Editing a minibinder against a cytochrome c domain protein

The target is a cytochrome c domain-containing protein from Hyphomicrobiales, and the sequence used here may be just one domain of it. Its binding site is made mostly of loops, with a few residues from helices.

Target sequence: MRSTNAEGRRRLGSTLAVVLTLSAGSVPATAALAADGPFTKEQAENGHLQFNNHCAECHRPDLTGALGPSLINPAFKQKWAGKPIADLLDWIQANMPASAPGTLKEDQLDPIVAWILMKNGVQPGSTALSKTTASAVFPKS

The starting minibinder, 71 residues long: MTEAERRERIMEMFKKRQKNPELFERFYEIDKESFDAKDDPDVSEEEKERIKEEFERVRDEFWDDMFGGRR

Co-folded model of the target and the binder:
Amino acid sequence: MRSTNAEGRRRLGSTLAVVLTLSAGSVPATAALAADGPFTKEQAENGHLQFNNHCAECHRPDLTGALGPSLINPAFKQKWAGKPIADLLDWIQANMPASAPGTLKEDQLDPIVAWILMKNGVQPGSTALSKTTASAVFPKS
Amino acid sequence: MTEAERRERIMEMFKKRQKNPELFERFYEIDKESFDAKDDPDVSEEEKERIKEEFERVRDEFWDDMFGGRR
Repeated sequence: MRSTNAEGRRRLGSTLAVVLTLSAGSVPATAALAADGPFTKEQAENGHLQFNNHCAECHRPDLTGALGPSLINPAFKQKWAGKPIADLLDWIQANMPASAPGTLKEDQLDPIVAWILMKNGVQPGSTALSKTTASAVFPKS
Repeated sequence: MTEAERRERIMEMFKKRQKNPELFERFYEIDKESFDAKDDPDVSEEEKERIKEEFERVRDEFWDDMFGGRR
């Protein structure tokens, strides 16, 4: 079967000469990350605490899911990819936590979503996330 | 409270809010199977993975049904 050629498959094809010249090559895809995310680091850190208090029992502290779905796997990323962050905020506000939907206040919800974004690879920026600033889109994979 | 007791409490909350009893029962059953298998040394790693994947599929189906396809 397909071995996991996790190893050999490539390599490299693997001529290493390429390696050096394209020290910048590792950057091109990431160069599109010029824009930092729509939340601050401090906000996401508060969100980590809020997530542990209100979400992690069902989603696990590492977002991998337990009785609730994963918030970091490909299905989650694809569901929200390209949609405004406001859509995610609105959905969570209306539906979560499942035991008491609609009970998260803005000062809990916004940090929680900032934490989820950061765990999904979005870097913090200089402006705090809020419902009025959530026009930024969830990243495409 | 043990992890098993905590999971039962959470499942009782889901039962009170679920919209599809048959699907909830499948979720409840596969959750117990997955929970029991994960630390059972007599279950092979391949079988643990199969059970975990089935749990995740049924879990996600349950949540899709509960929220009309949104998670």

Every structure and outcome described here is computed, and none has been measured in the laboratory.

In the starting model, binder R7, I10, F14, F27 and F55 gather around L67, a leucine in a target loop. From helix 3, binder R59 and W63 hydrogen-bond to that loop's backbone, while F67 rests against target W91 and N95. From helix 1, binder R6 and R9 form salt bridges with target E57, and R17 hydrogen-bonds to the backbone of target A98. Each new design is made from, and compared with, the best so far, called the incumbent.

The first design, F14V/R59M, makes the modelled interaction much weaker. Binder F14 lies against target L67, and R59 hydrogen-bonds to the backbone of target A66 and G68. Valine has a shorter reach than phenylalanine, and methionine cannot donate arginine's hydrogen bonds. Either loss could matter, but the edited binder has no reliable placement to inspect.

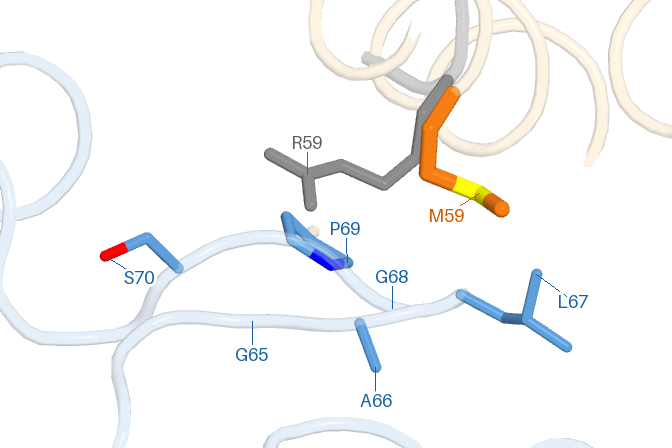
Binder R59M beside target residues G65 to S70, with the old side chain gray, the new one orange and the target's residues blue. Each close-up shows one of several predicted models, with close polar atoms joined by dashes; the discussion ignores those that don't recur across predictions.

F27D/R70E is predicted to diminish binding greatly, and leaves the docking uncertain. In the incumbent, F27 on helix 2 contacts target L67, whereas R70 in the tail only grazes target K79. Placing a charge beside a leucine seems the likelier problem, although the two edits are not separated.

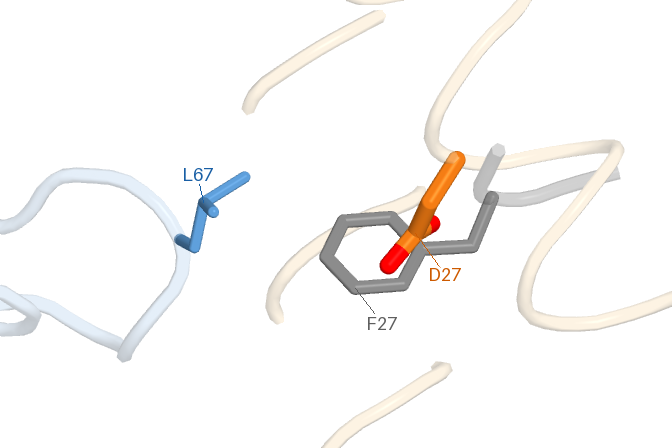
Binder F27D with target L67.

With A37M alone, the modelled interaction gets much weaker. Binder A37, on helix 2, has no lasting contact with the target, and the variant yields no dependable complex. A larger side chain might disturb the binder's own fold, but the contacts do not explain the result.

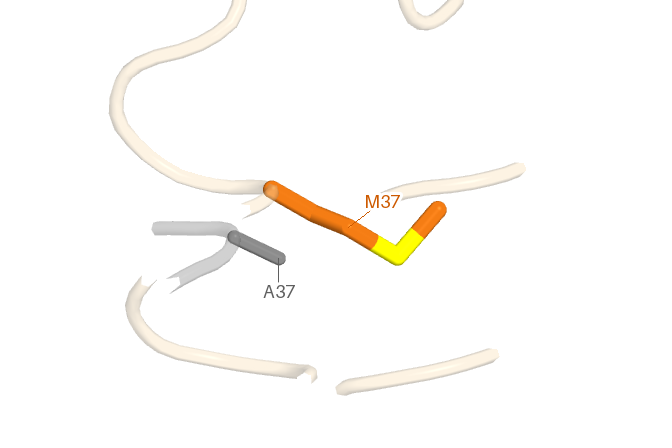
Binder A37M, with no target residue near enough to draw.

R59Q is predicted to diminish binding. The arginine on helix 3 lies along target L67, G68 and P69 while hydrogen-bonding to the loop's backbone. Glutamine can also donate hydrogen bonds, but it is shorter and uncharged, and its placement here is uncertain. The loop plausibly favors arginine's reach and broad donor group.

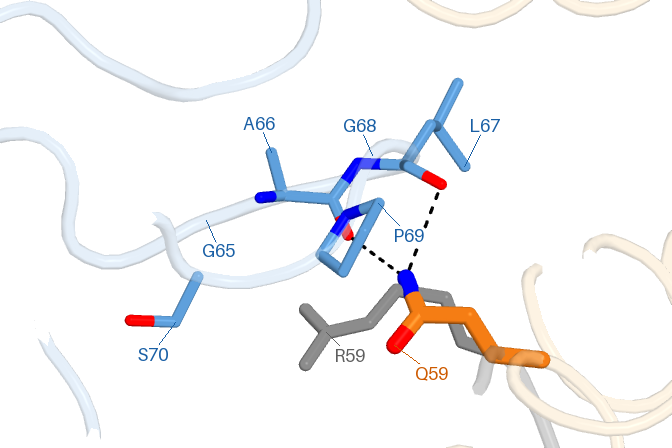
Binder R59Q alongside target residues G65 to S70.

For R7E/F55Y, the modelled interaction is far weaker, with no trustworthy arrangement of the pair. In the incumbent, R7 touches target L67, and F55 touches target A66 and L67. One edit reverses a charge on the helix facing acidic target E57, and the other adds a hydroxyl at a nonpolar contact. Both could be costly.

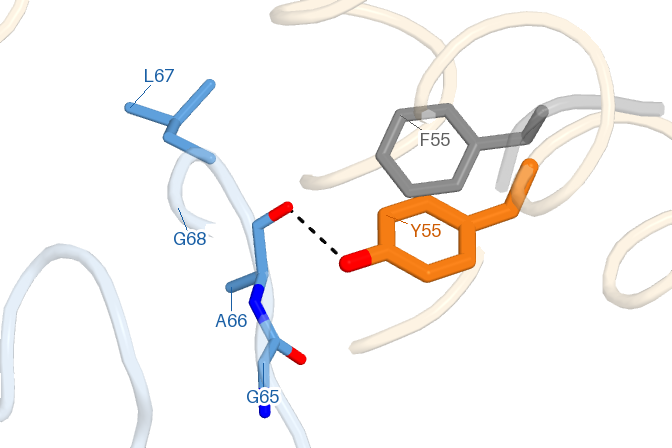
Binder F55Y near target G65, A66, L67 and G68.

F27E sharply diminishes predicted binding. The binder ring that meets target L67 becomes a carboxylate, and no convincing complex emerges. Because this edit stands alone, it supports the earlier suspicion about F27D: an acid, which prefers water, probably suits this nonpolar position poorly.

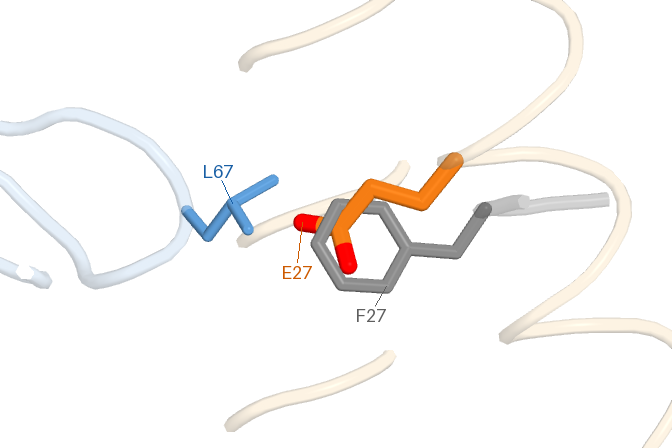
Binder F27E next to target L67.

F14I makes the modelled interaction stronger, and this design becomes the incumbent. The phenylalanine on helix 1 sits against target L67, while isoleucine only brushes it, so extra contact does not explain the gain. A smaller side chain that is still hydrophobic may let its neighbors settle better. Valine appeared here only alongside R59M, so its own effect is unknown.

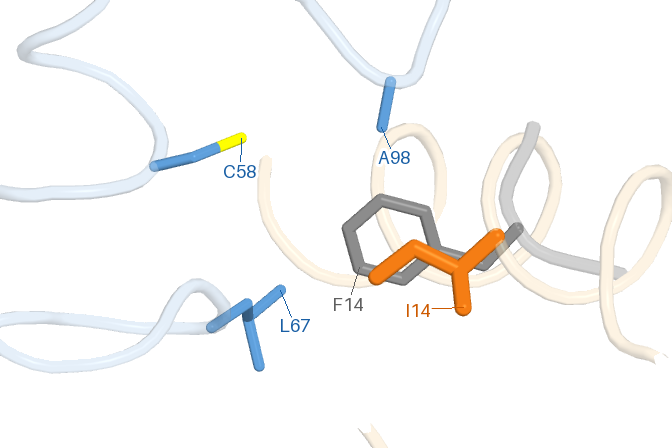
Binder F14I with target C58, L67 and A98.

Adding I10L/A37M is predicted to diminish binding. Binder I10 contacts target E57 and L67, but the leucine meets target A98 and S99 instead, and M37 makes no regular contact. Binder R6, R7 and M13 also lose their packing against target E57, L67 and S99, respectively. Helix 1 appears to sit differently, though either edit could be responsible.

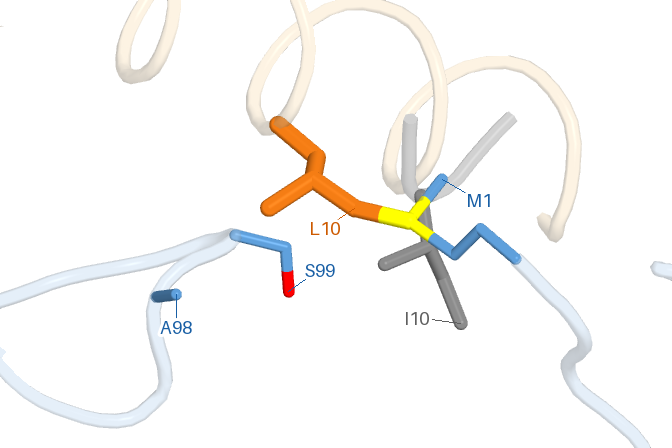
Binder I10L with target M1, A98 and S99.

Under I10L/D31N, the modelled interaction gets weaker. Both binder positions keep their partners, with L10 against target E57 and L67, and N31 on helix 2 against target L67. Elsewhere, binder R17 gains contact with target S99 and binder R70 with target W91, while binder R7 leaves target L67 and binder M13 leaves target A98. This exchange offers no clear cause for the decline.

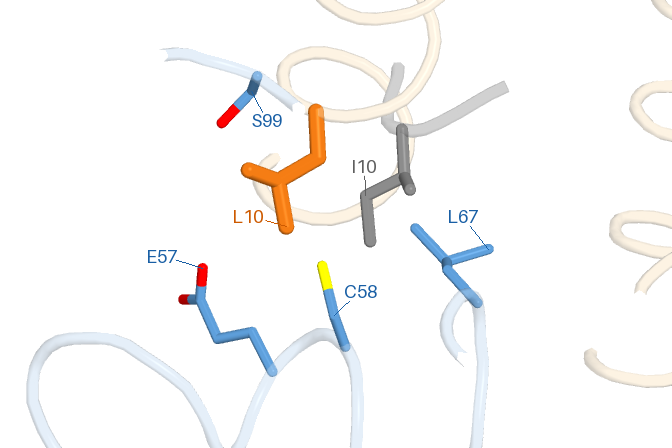
Binder I10L among target E57, C58, L67 and S99.

R9Y/R17E brings a large drop in predicted binding, and the binder cannot be placed with confidence. In the incumbent, R9 has no persistent target contact, but R17 hydrogen-bonds to the backbone of target A98. Glutamate cannot donate to a backbone carbonyl as arginine can, which makes R17E the more likely cause.

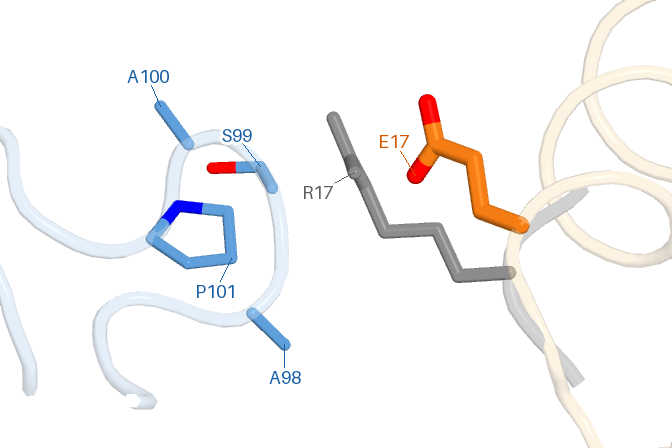
Binder R17E near target A98, S99, A100 and P101.

D60Q/R71W weakens the modelled interaction. Binder position 60, on helix 3, trades glancing contact with target P69 and N73 for equally faint contact with target A75. At the binder's end, tryptophan reaches target P69 and W91, where arginine had no steady partner. Binder R6 also gains a salt bridge to target E57, and binder R59 and W63 add packing against target G65 and L67, respectively. These gains leave the decline unexplained, and show that more contact need not mean a better design.

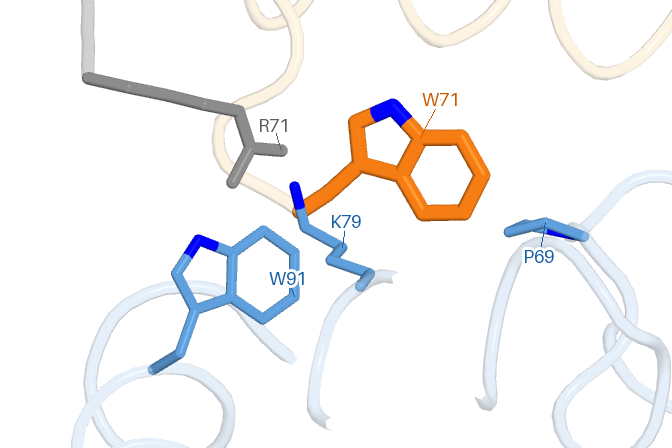
Binder R71W with target P69, K79 and W91.

M1E/I10L is predicted to boost binding, and both edits join F14I in the incumbent. Binder L10 retains isoleucine's contacts with target E57 and L67 and adds target C58, while binder I14 now rests against target L67. Binder M1 had no regular contact, and E1 lies near the like charge of target E57, which would ordinarily be unfavorable. Snugger nonpolar packing is a reasonable explanation, but I10L also appears in two weaker designs and is never tested alone, so the credit belongs to the pair.

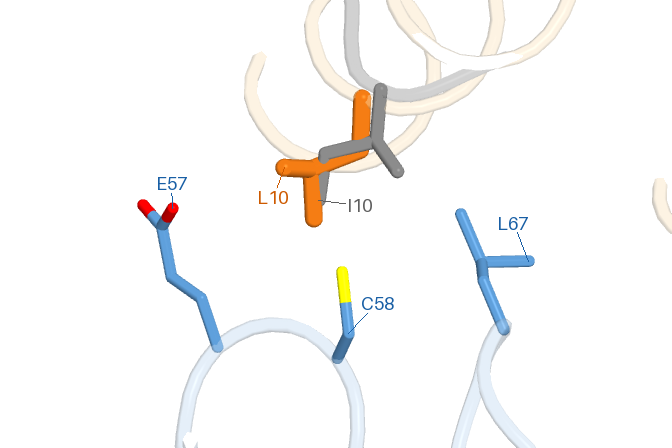
Binder I10L beside target E57, C58 and L67.

With W63R/F67Y, the modelled interaction becomes far weaker and the docking is unresolved. The incumbent's W63 hydrogen-bonds to the backbone of target L67 and lies against target P69 and A98, while its F67 meets target W91, N95 and M96. Arginine replaces a broad aromatic surface with a flexible, charged chain, and tyrosine adds a hydroxyl that needs a partner. Either might unsettle helix 3 on the target.

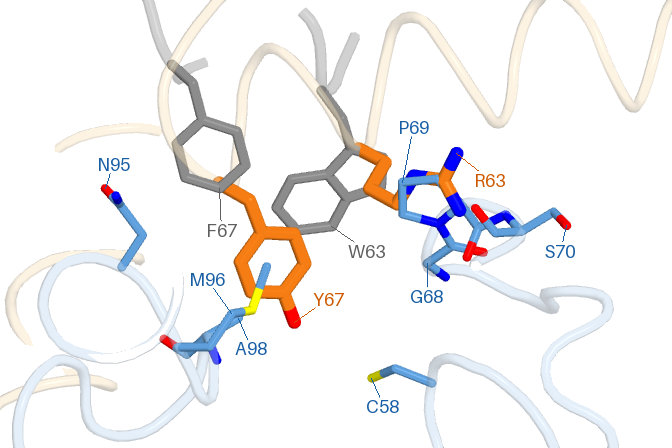
Binder W63R/F67Y with target residues including G68, P69, N95, M96 and A98.

A37M, applied to the present incumbent, greatly diminishes predicted binding. As before, the binder's alanine has no stable target contact and the methionine variant has no reliable placement. The repetition suggests that the binder itself needs a small residue here, although the contacts cannot show why.

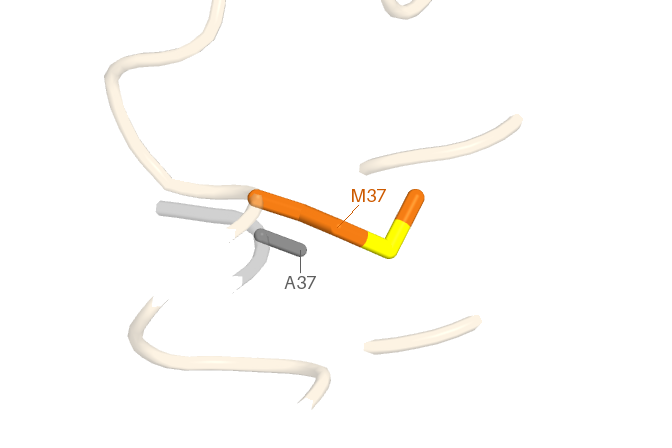
Binder A37M, with no target residue within drawing range.

E25R makes the modelled interaction much weaker. Neither side chain at this helix 2 position keeps contact with the target, yet the binder shifts its position. Reversing the charge might alter electrostatics within the binder or across the complex, but no direct contact accounts for it.

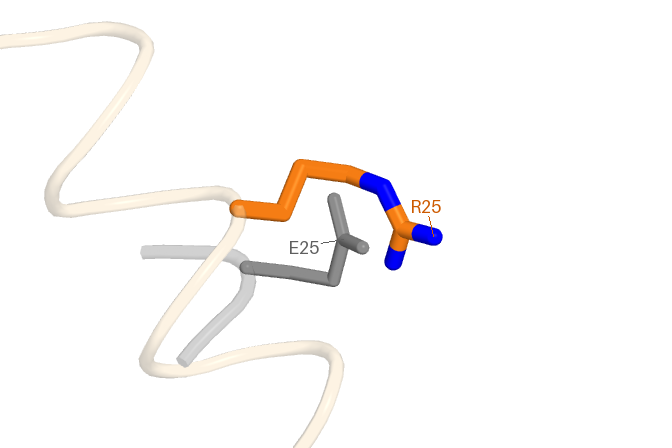
Binder E25R, with no target residue close enough to show.

F55M is predicted to diminish binding substantially. The phenylalanine on helix 3 presses against target A66 and L67, whereas methionine holds no consistent contact and the binder moves. Hydrophobicity alone seems insufficient, perhaps because a flexible chain cannot reproduce the ring's flat face.

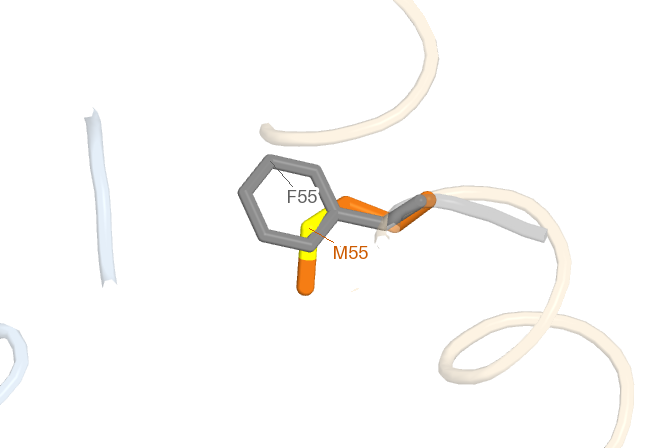
Binder F55M, with no target residue near enough to appear.

With F55W, the modelled interaction gets far weaker. Tryptophan puts a larger ring system where binder F55 meets target A66 and L67, and no credible complex results. Together with methionine, and less directly the paired tyrosine edit, this suggests a position fitted to phenylalanine's size and shape.

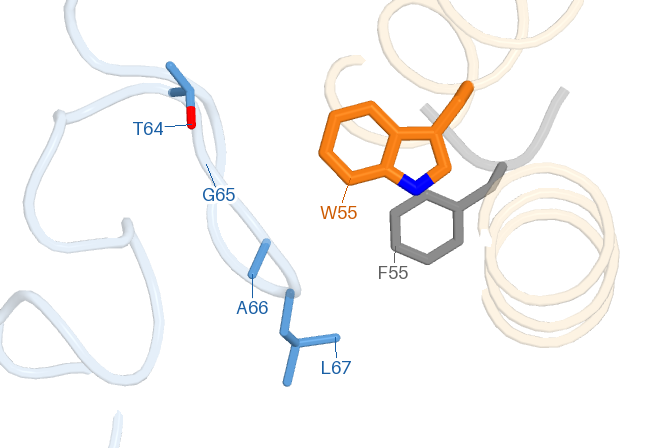
Binder F55W beside target T64, G65, A66 and L67.

The best design overall carries M1E/I10L/F14I. Its predicted binding is far stronger than that of the start, and its interface is modelled with confidence.

Final sequence: ETEAERRERLMEMIKKRQKNPELFERFYEIDKESFDAKDDPDVSEEEKERIKEEFERVRDEFWDDMFGGRR

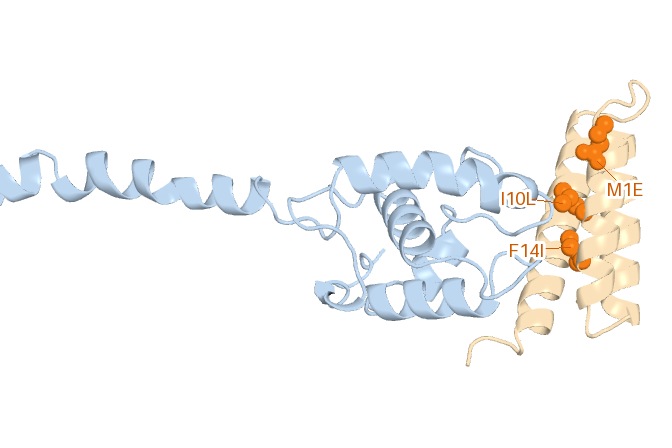
The whole final complex, with the target pale blue, the binder pale orange and the side chains that differ from the start as orange spheres.

The predictions favor a binder that surrounds target L67 with well-fitted nonpolar side chains, here L10, M11, I14, F27 and F55. Isoleucine is preferred to phenylalanine at binder position 14, and phenylalanine to methionine or tryptophan at 55. Leucine at 10 is favored only in combination with E1.

Around that center, the favored design hydrogen-bonds to the target's backbone through long or aromatic donors: binder R59 to target A66 and G68, binder W63 to target L67, and binder R17 to target N95 and A98. Of these, only R59 is tested alone. Binder F67 supplies a ring against target W91, N95 and M96, and binder R9 a positive charge for target E57.

The predictions disfavor an acid at binder position 27, glutamine at 59, and the paired edits that put acids at 7 or 17 or alter W63 and F67. They also disfavor A37M and E25R, so even positions away from the interface call for care.